# Minibinder variants against a bacterial Lrp/AsnC family transcriptional regulator

The target, an Lrp/AsnC family transcriptional regulator: MSDKIDDIDVRLLEILQKRGRMKRNELAERVGLTTPAVSERMRKMEEKGIIKGYGAVTDARKLHLDMTAFIFVISESSRFYPSIIRQAENEVEIQECHAITGGGSHLLKVRTRNTASLEKLLGRIQSWQGVLSTRTNIVLSSPKETTAVTLAHLKNRQKEDE

The starting minibinder: GEAEIQRYINQIALVIEFGERIVPKGEDIDLEAVRKFVEYVGKRIRNPKQRARLNALEARLKVLMKKHDAVMAAKAAQ

Predicted structure:
Amino acid sequence: MSDKIDDIDVRLLEILQKRGRMKRNELAERVGLTTPAVSERMRKMEEKGIIKGYGAVTDARKLHLDMTAFIFVISESSRFYPSIIRQAENEVEIQECHAITGGGSHLLKVRTRNTASLEKLLGRIQSWQGVLSTRTNIVLSSPKETTAVTLAHLKNRQKEDE
Amino acid sequence: GEAEIQRYINQIALVIEFGERIVPKGEDIDLEAVRKFVEYVGKRIRNPKQRARLNALEARLKVLMKKHDAVMAAKAAQ
């Protein structure tokens, strides 16, 4: 019937973005449904790709990854983008790779153990085919860092559709 | 608080250490941003040991900034 998520789905997502391990029966209590009904809604959201998966959110510094940096990659031409993306995918210290506008081609978020390992990773990135140069911005502090996305624009959509 | 300030001081130390590794190799780094962060942290320190450590880091940063300027000037002359 509707491929849209409703207010109950939004409420489930709000809870799950904060407490991904909450038991299905507790979720059901909070949204006023049976446990099977909650499970079915979650299954549909997973099937549609709205929920991409579940994972622990870790504190990298407590895991001794002391260096966080953003590396701007300046490439020779777009013909090298598939190779740059593939090489970024193969580096466990690279957490994110984004194609961006501006002077460069890609922005990499990296986390490494220390300054020596960051230097080694930087050397490897600079050796990638098609990479002309890089610019490295080291994170000094992270007062806000979250995986949660706003859901405010999705509330009360049922009224708007009517 | 003192714990938050300590984390900032530790991070400043790491960025200076990284700069000390890469600047001699001719790599660029935004050391003015680090200096501004040192100023920001310095206004918040109440602990004399933290002040002493930050002062030492600031001295290292000044040396690194001079080295960075010299390396960049040499590259521009080429």

Every structure and binding effect here is computed, and none is measured.

## The binder's two helices

The binder's Arg7, on helix 1, sits near the like charge of target Arg61. What verdict would you give Arg7Ser for binding?

Neutral; predicted binding is flat, and the starting design remains the incumbent, the best so far. Ser7 hydrogen-bonds to Arg61, but trading repulsion for this bond apparently counts for little.

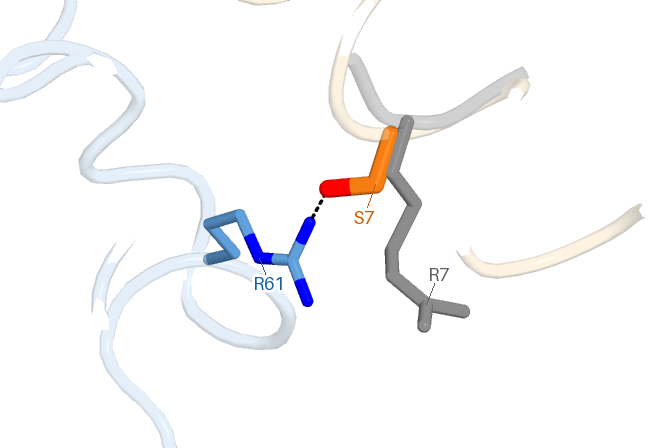
Arg7Ser beside target Arg61, with the old side chain gray, the new one orange and the target residue blue. Throughout, dashed lines are the polar contacts of just the one model drawn; the discussion ignores those that don't recur across predictions.

The binder's Phe18, on helix 1, rests against target Thr115, Leu118, Glu119 and Ile138. If the binder carried Phe18Asn, would its binding get stronger?

No, it is predicted to weaken instead, so Phe18 stays. No reliable bound arrangement emerges. A small polar amide is probably a poor cover for the nonpolar Leu118 and Ile138.

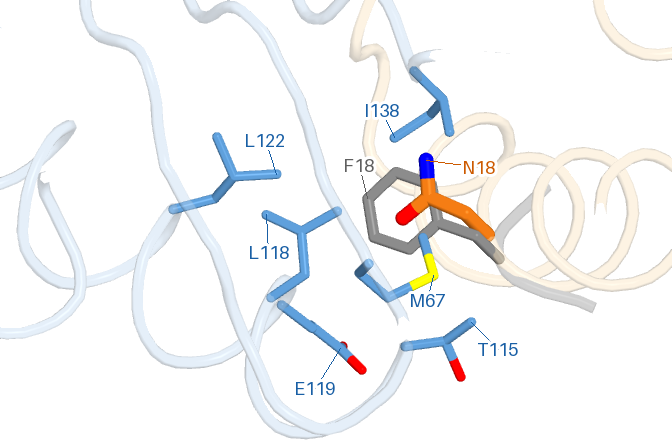
Phe18Asn with target Met67, Thr115, Leu118, Glu119, Leu122 and Ile138.

The binder's Arg35, on helix 2, has no lasting contact with the target. True or false: with Arg35Lys, the binder no longer binds as well as the incumbent.

False; it is predicted to bind about as well, and the incumbent stands. Lys35 keeps the positive charge and likewise finds no steady partner.

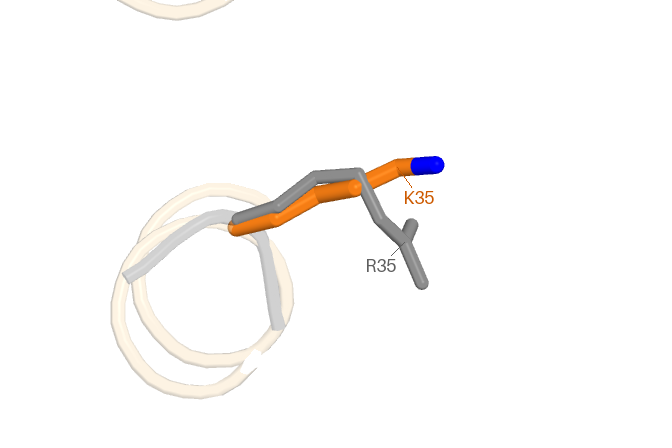
Arg35Lys, with no target residue close enough to draw.

Suppose someone swapped in Arg7Glu, reversing the binder's positive charge beside target Arg61. Would that be an upgrade for binding?

No, the prediction is more of a wash, and Arg7 stays. Glu7 only grazes Arg61. Alongside the serine result, this suggests that charge matters little here, perhaps because water screens it.

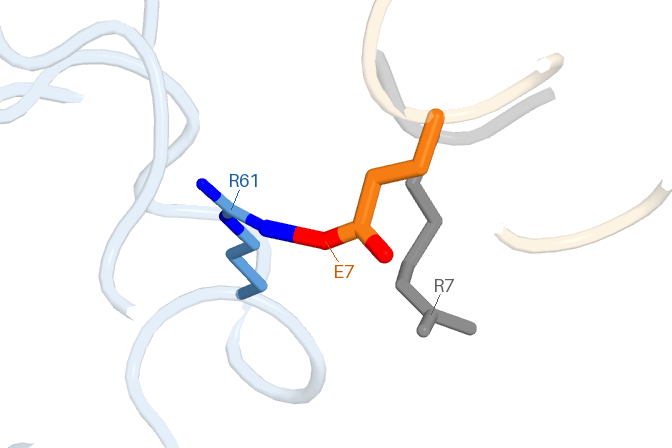
Arg7Glu beside target Arg61.

## Around target Ile138 and Leu140

The binder's Ala33, on helix 2, just brushes target Leu140. How is the thermodynamic favorability of binding affected by Ala33Phe?

As computed, it is essentially unaffected, so the replacement is not kept. Phe33 does settle against Leu140, a reminder that added contact need not improve a design.

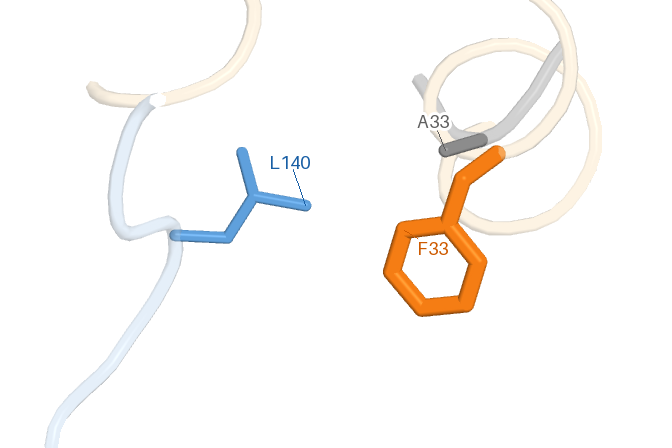
Ala33Phe beside target Leu140.

The binder's Val15, on helix 1, lies against target Ile138 and Leu140. What verdict would you give Val15Ala?

Favorable; predicted binding goes up, and this design becomes the incumbent. Ala15 keeps only the contact with Ile138. Branched valine may crowd this spot, whereas alanine takes less room and also suits a helix better.

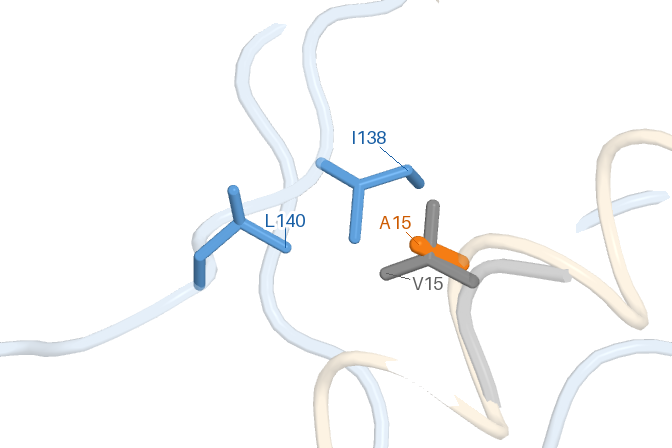
Val15Ala with target Ile138 and Leu140.

The binder's Ala33 still makes only glancing contact with target Leu140. If the incumbent carried Ala33Gly, would its binding get stronger?

Yes, it is predicted to, and the incumbent becomes Val15Ala+Ala33Gly. Gly33 hardly reaches Leu140 either, but elsewhere binder Ile22 now meets target Leu122, and binder Asp28 rests against target Arg135 in a salt bridge. Removing the methyl group may let the binder's nearby loop settle differently.

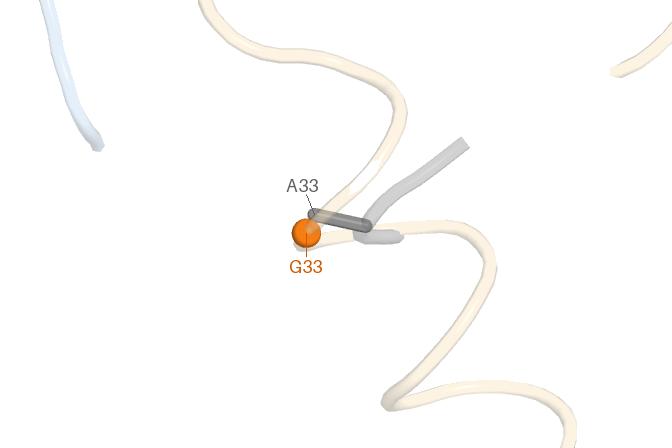
Ala33Gly, with no target residue near enough to draw.

The binder's Val34, on helix 2, lightly touches target Leu140. True or false: with Val34Phe, the binder no longer binds as well as the incumbent.

True, it is predicted to bind less well, so Val34 stays. Phe34 presses on Leu140, binder Gln11 gains a hydrogen bond to the backbone of target Asp66, and binder Asp30 gains one to target Asn137 while leaning on target Arg135. However, binder Asp28 and Asp30 lose their salt bridges to Arg135. The bulky ring may shift the loop, costing more than the new contacts repay.

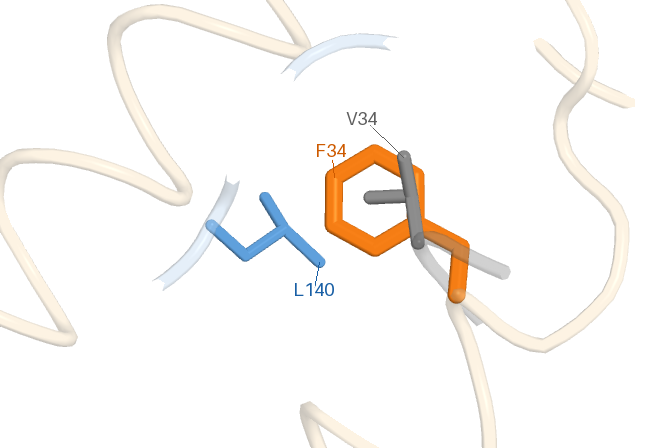
Val34Phe beside target Leu140.

The binder's Ala15 nestles against target Ile138. Suppose someone swapped in Ala15Glu. Would that be an upgrade?

No, it is a large predicted downgrade, and Ala15 stays. The binder cannot be placed on the target with confidence. Where even valine seems too big, glutamate would likely force both bulk and charge against a nonpolar surface.

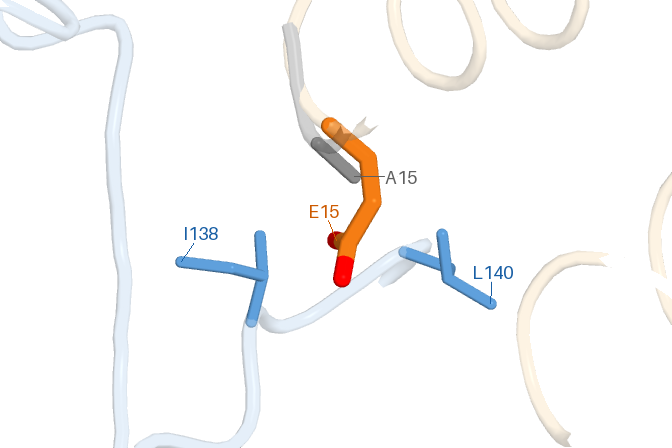
Ala15Glu with target Ile138 and Leu140.

## The binder's loop and the contact face of helix 1

In the binder's loop, Asp28 lies along target Arg135, forms a salt bridge with it, and shares a backbone hydrogen bond with target Thr136. How does Asp28Ala affect the thermodynamic favorability of binding?

It goes down in the prediction, so Asp28 stays. Ala28 preserves the packing and the backbone bond, but the salt bridge goes, as does the one from binder Asp30 to Arg135. Lost charge pairing is the likely cost.

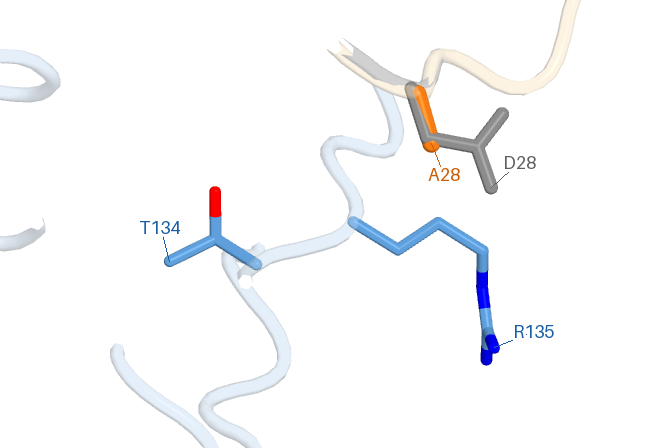
Asp28Ala with target Thr134 and Arg135.

The binder's Gln11, on helix 1, hydrogen-bonds to the backbone of target Val139 and leans on target Leu140. What verdict would you give Gln11Asn?

Neutral; computed binding is flat, and Gln11 stays. The shorter Asn11 still touches Leu140 and bonds to that residue's backbone instead, apparently an even trade.

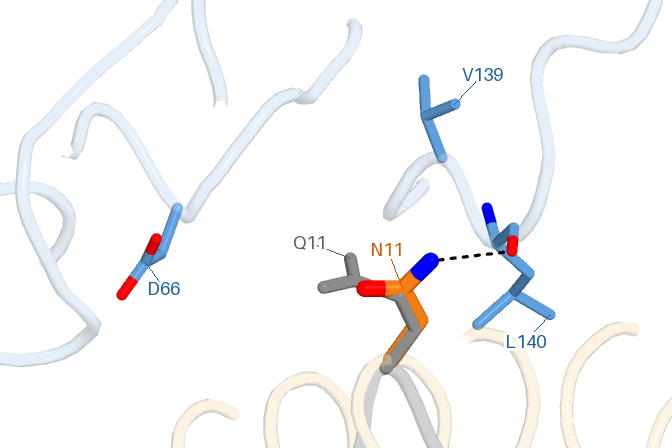
Gln11Asn with target Asp66, Val139 and Leu140.

The binder's Arg21, on helix 1, stretches across target Thr115, Ala116 and Glu119, with a hydrogen bond to Thr115 and a salt bridge to Glu119. If the binder carried Arg21Tyr, would its binding get stronger?

No, it is predicted to weaken greatly, and the incumbent stands. Tyr21 retains only packing against Thr115. A rigid, neutral ring seems unable to supply arginine's flexible reach and positive charge.

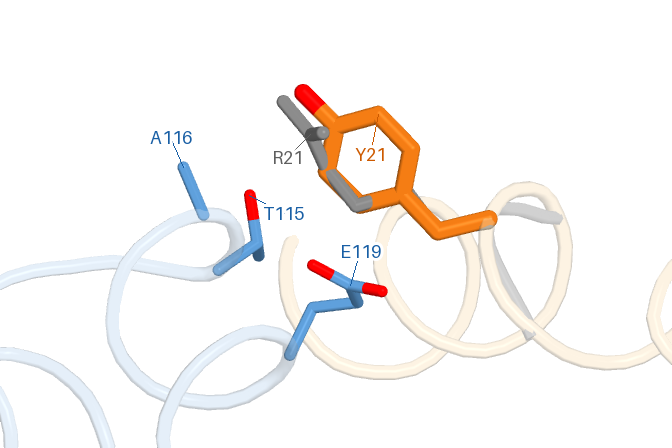
Arg21Tyr with target Thr115, Ala116 and Glu119.

The binder's Asp28 pairs with target Arg135 through its side chain and with target Thr136 through its backbone. True or false: with Asp28Ser, the binder no longer binds as well as the incumbent.

True, its modelled binding is weaker, and Asp28 stays. Like alanine, Ser28 keeps the packing and backbone bond, while the salt bridges from binder positions 28 and 30 vanish. Polarity without charge appears insufficient.

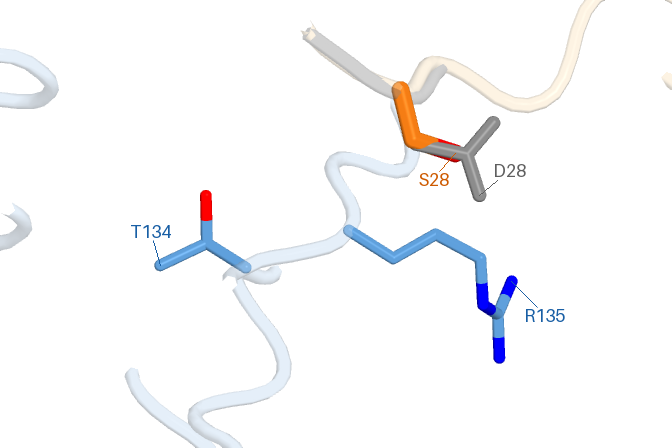
Asp28Ser with target Thr134 and Arg135.

The binder's Gln11 touches target Leu140 and bonds to the backbone of target Val139. Suppose someone swapped in Gln11Met. Would that be an upgrade?

No, it is predicted to be a wash, and the incumbent is unchanged. Met11 gives up the hydrogen bond but still lies against Leu140. That contact, common to glutamine, asparagine and methionine, may matter more than the bond.

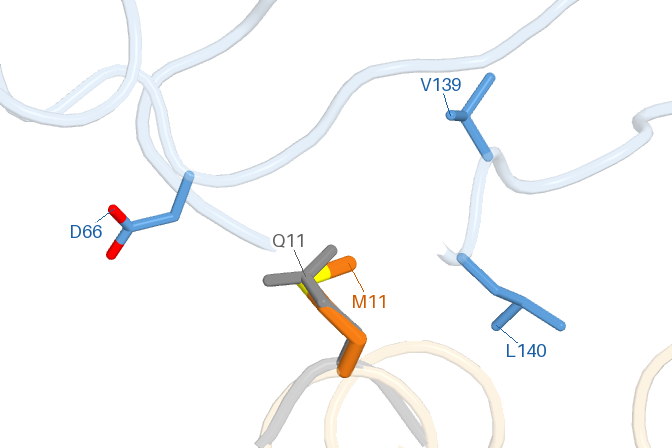
Gln11Met with target Asp66, Val139 and Leu140.

## Along the target helix at Thr115 and Glu119

The binder's Arg21 covers target Ala116, hydrogen-bonds to target Thr115 and pairs with target Glu119. How is the thermodynamic favorability of binding affected by Arg21Glu?

It is computed to go down, so Arg21 stays. Glu21 touches only Glu119, probably turning attraction into repulsion. The contacts do not explain why tyrosine fares worse still.

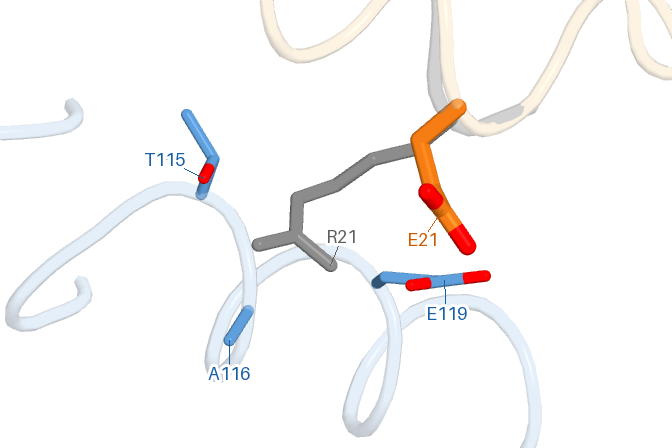
Arg21Glu with target Thr115, Ala116 and Glu119.

In the incumbent, binder Phe18 contacts target Thr115, Leu118, Glu119, Thr136 and Ile138. What verdict would you give Phe18Ile?

Favorable; predicted binding goes up, and the replacement is kept. Ile18 holds all those contacts except Thr136, which binder Ile29 now touches. Unlike asparagine, isoleucine keeps the site hydrophobic, and its smaller size relative to phenylalanine may let the loop fit more closely.

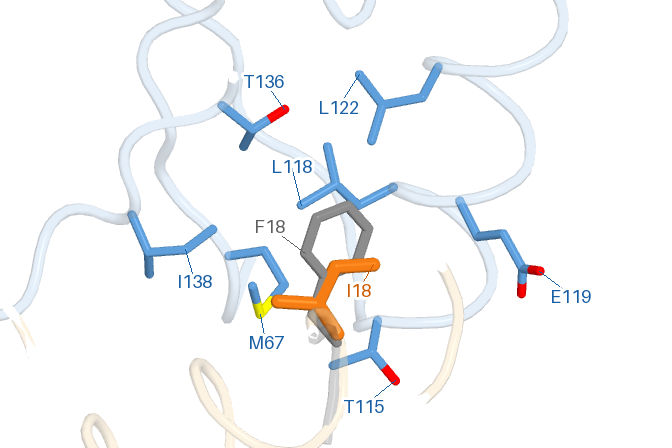
Phe18Ile with target Met67, Thr115, Leu118, Glu119, Leu122, Thr136 and Ile138.

## The interface as a whole

The best design overall is Val15Ala+Phe18Ile+Ala33Gly. It is predicted to bind far better than the starting design, and its interface is modelled with confidence.

Its sequence: GEAEIQRYINQIALAIEIGERIVPKGEDIDLEGVRKFVEYVGKRIRNPKQRARLNALEARLKVLMKKHDAVMAAKAAQ

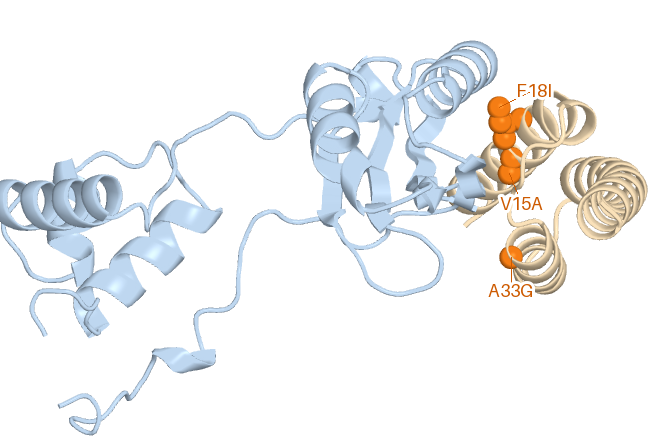
The final complex, with the target pale blue, the binder pale orange and the side chains that differ from the start as orange spheres.

The predictions favor a compact hydrophobic center on binder helix 1, facing target Leu118 and Ile138. Binder position 15 does best with a small side chain, alanine, and position 18 with a medium nonpolar one, isoleucine. Around this center they favor complementary charges: binder Arg21 against target Glu119, and binder Asp28, accompanied by Asp30, against target Arg135. On binder helix 2, glycine is preferred at 33, and valine over phenylalanine at 34.

Binder positions 7, 11 and 35 tolerate the replacements tried, without gain. The predictions argue against bulk or negative charge at 15, a small polar residue at 18, a large ring at 34, and giving up the positive charge at 21 or the negative charge at 28.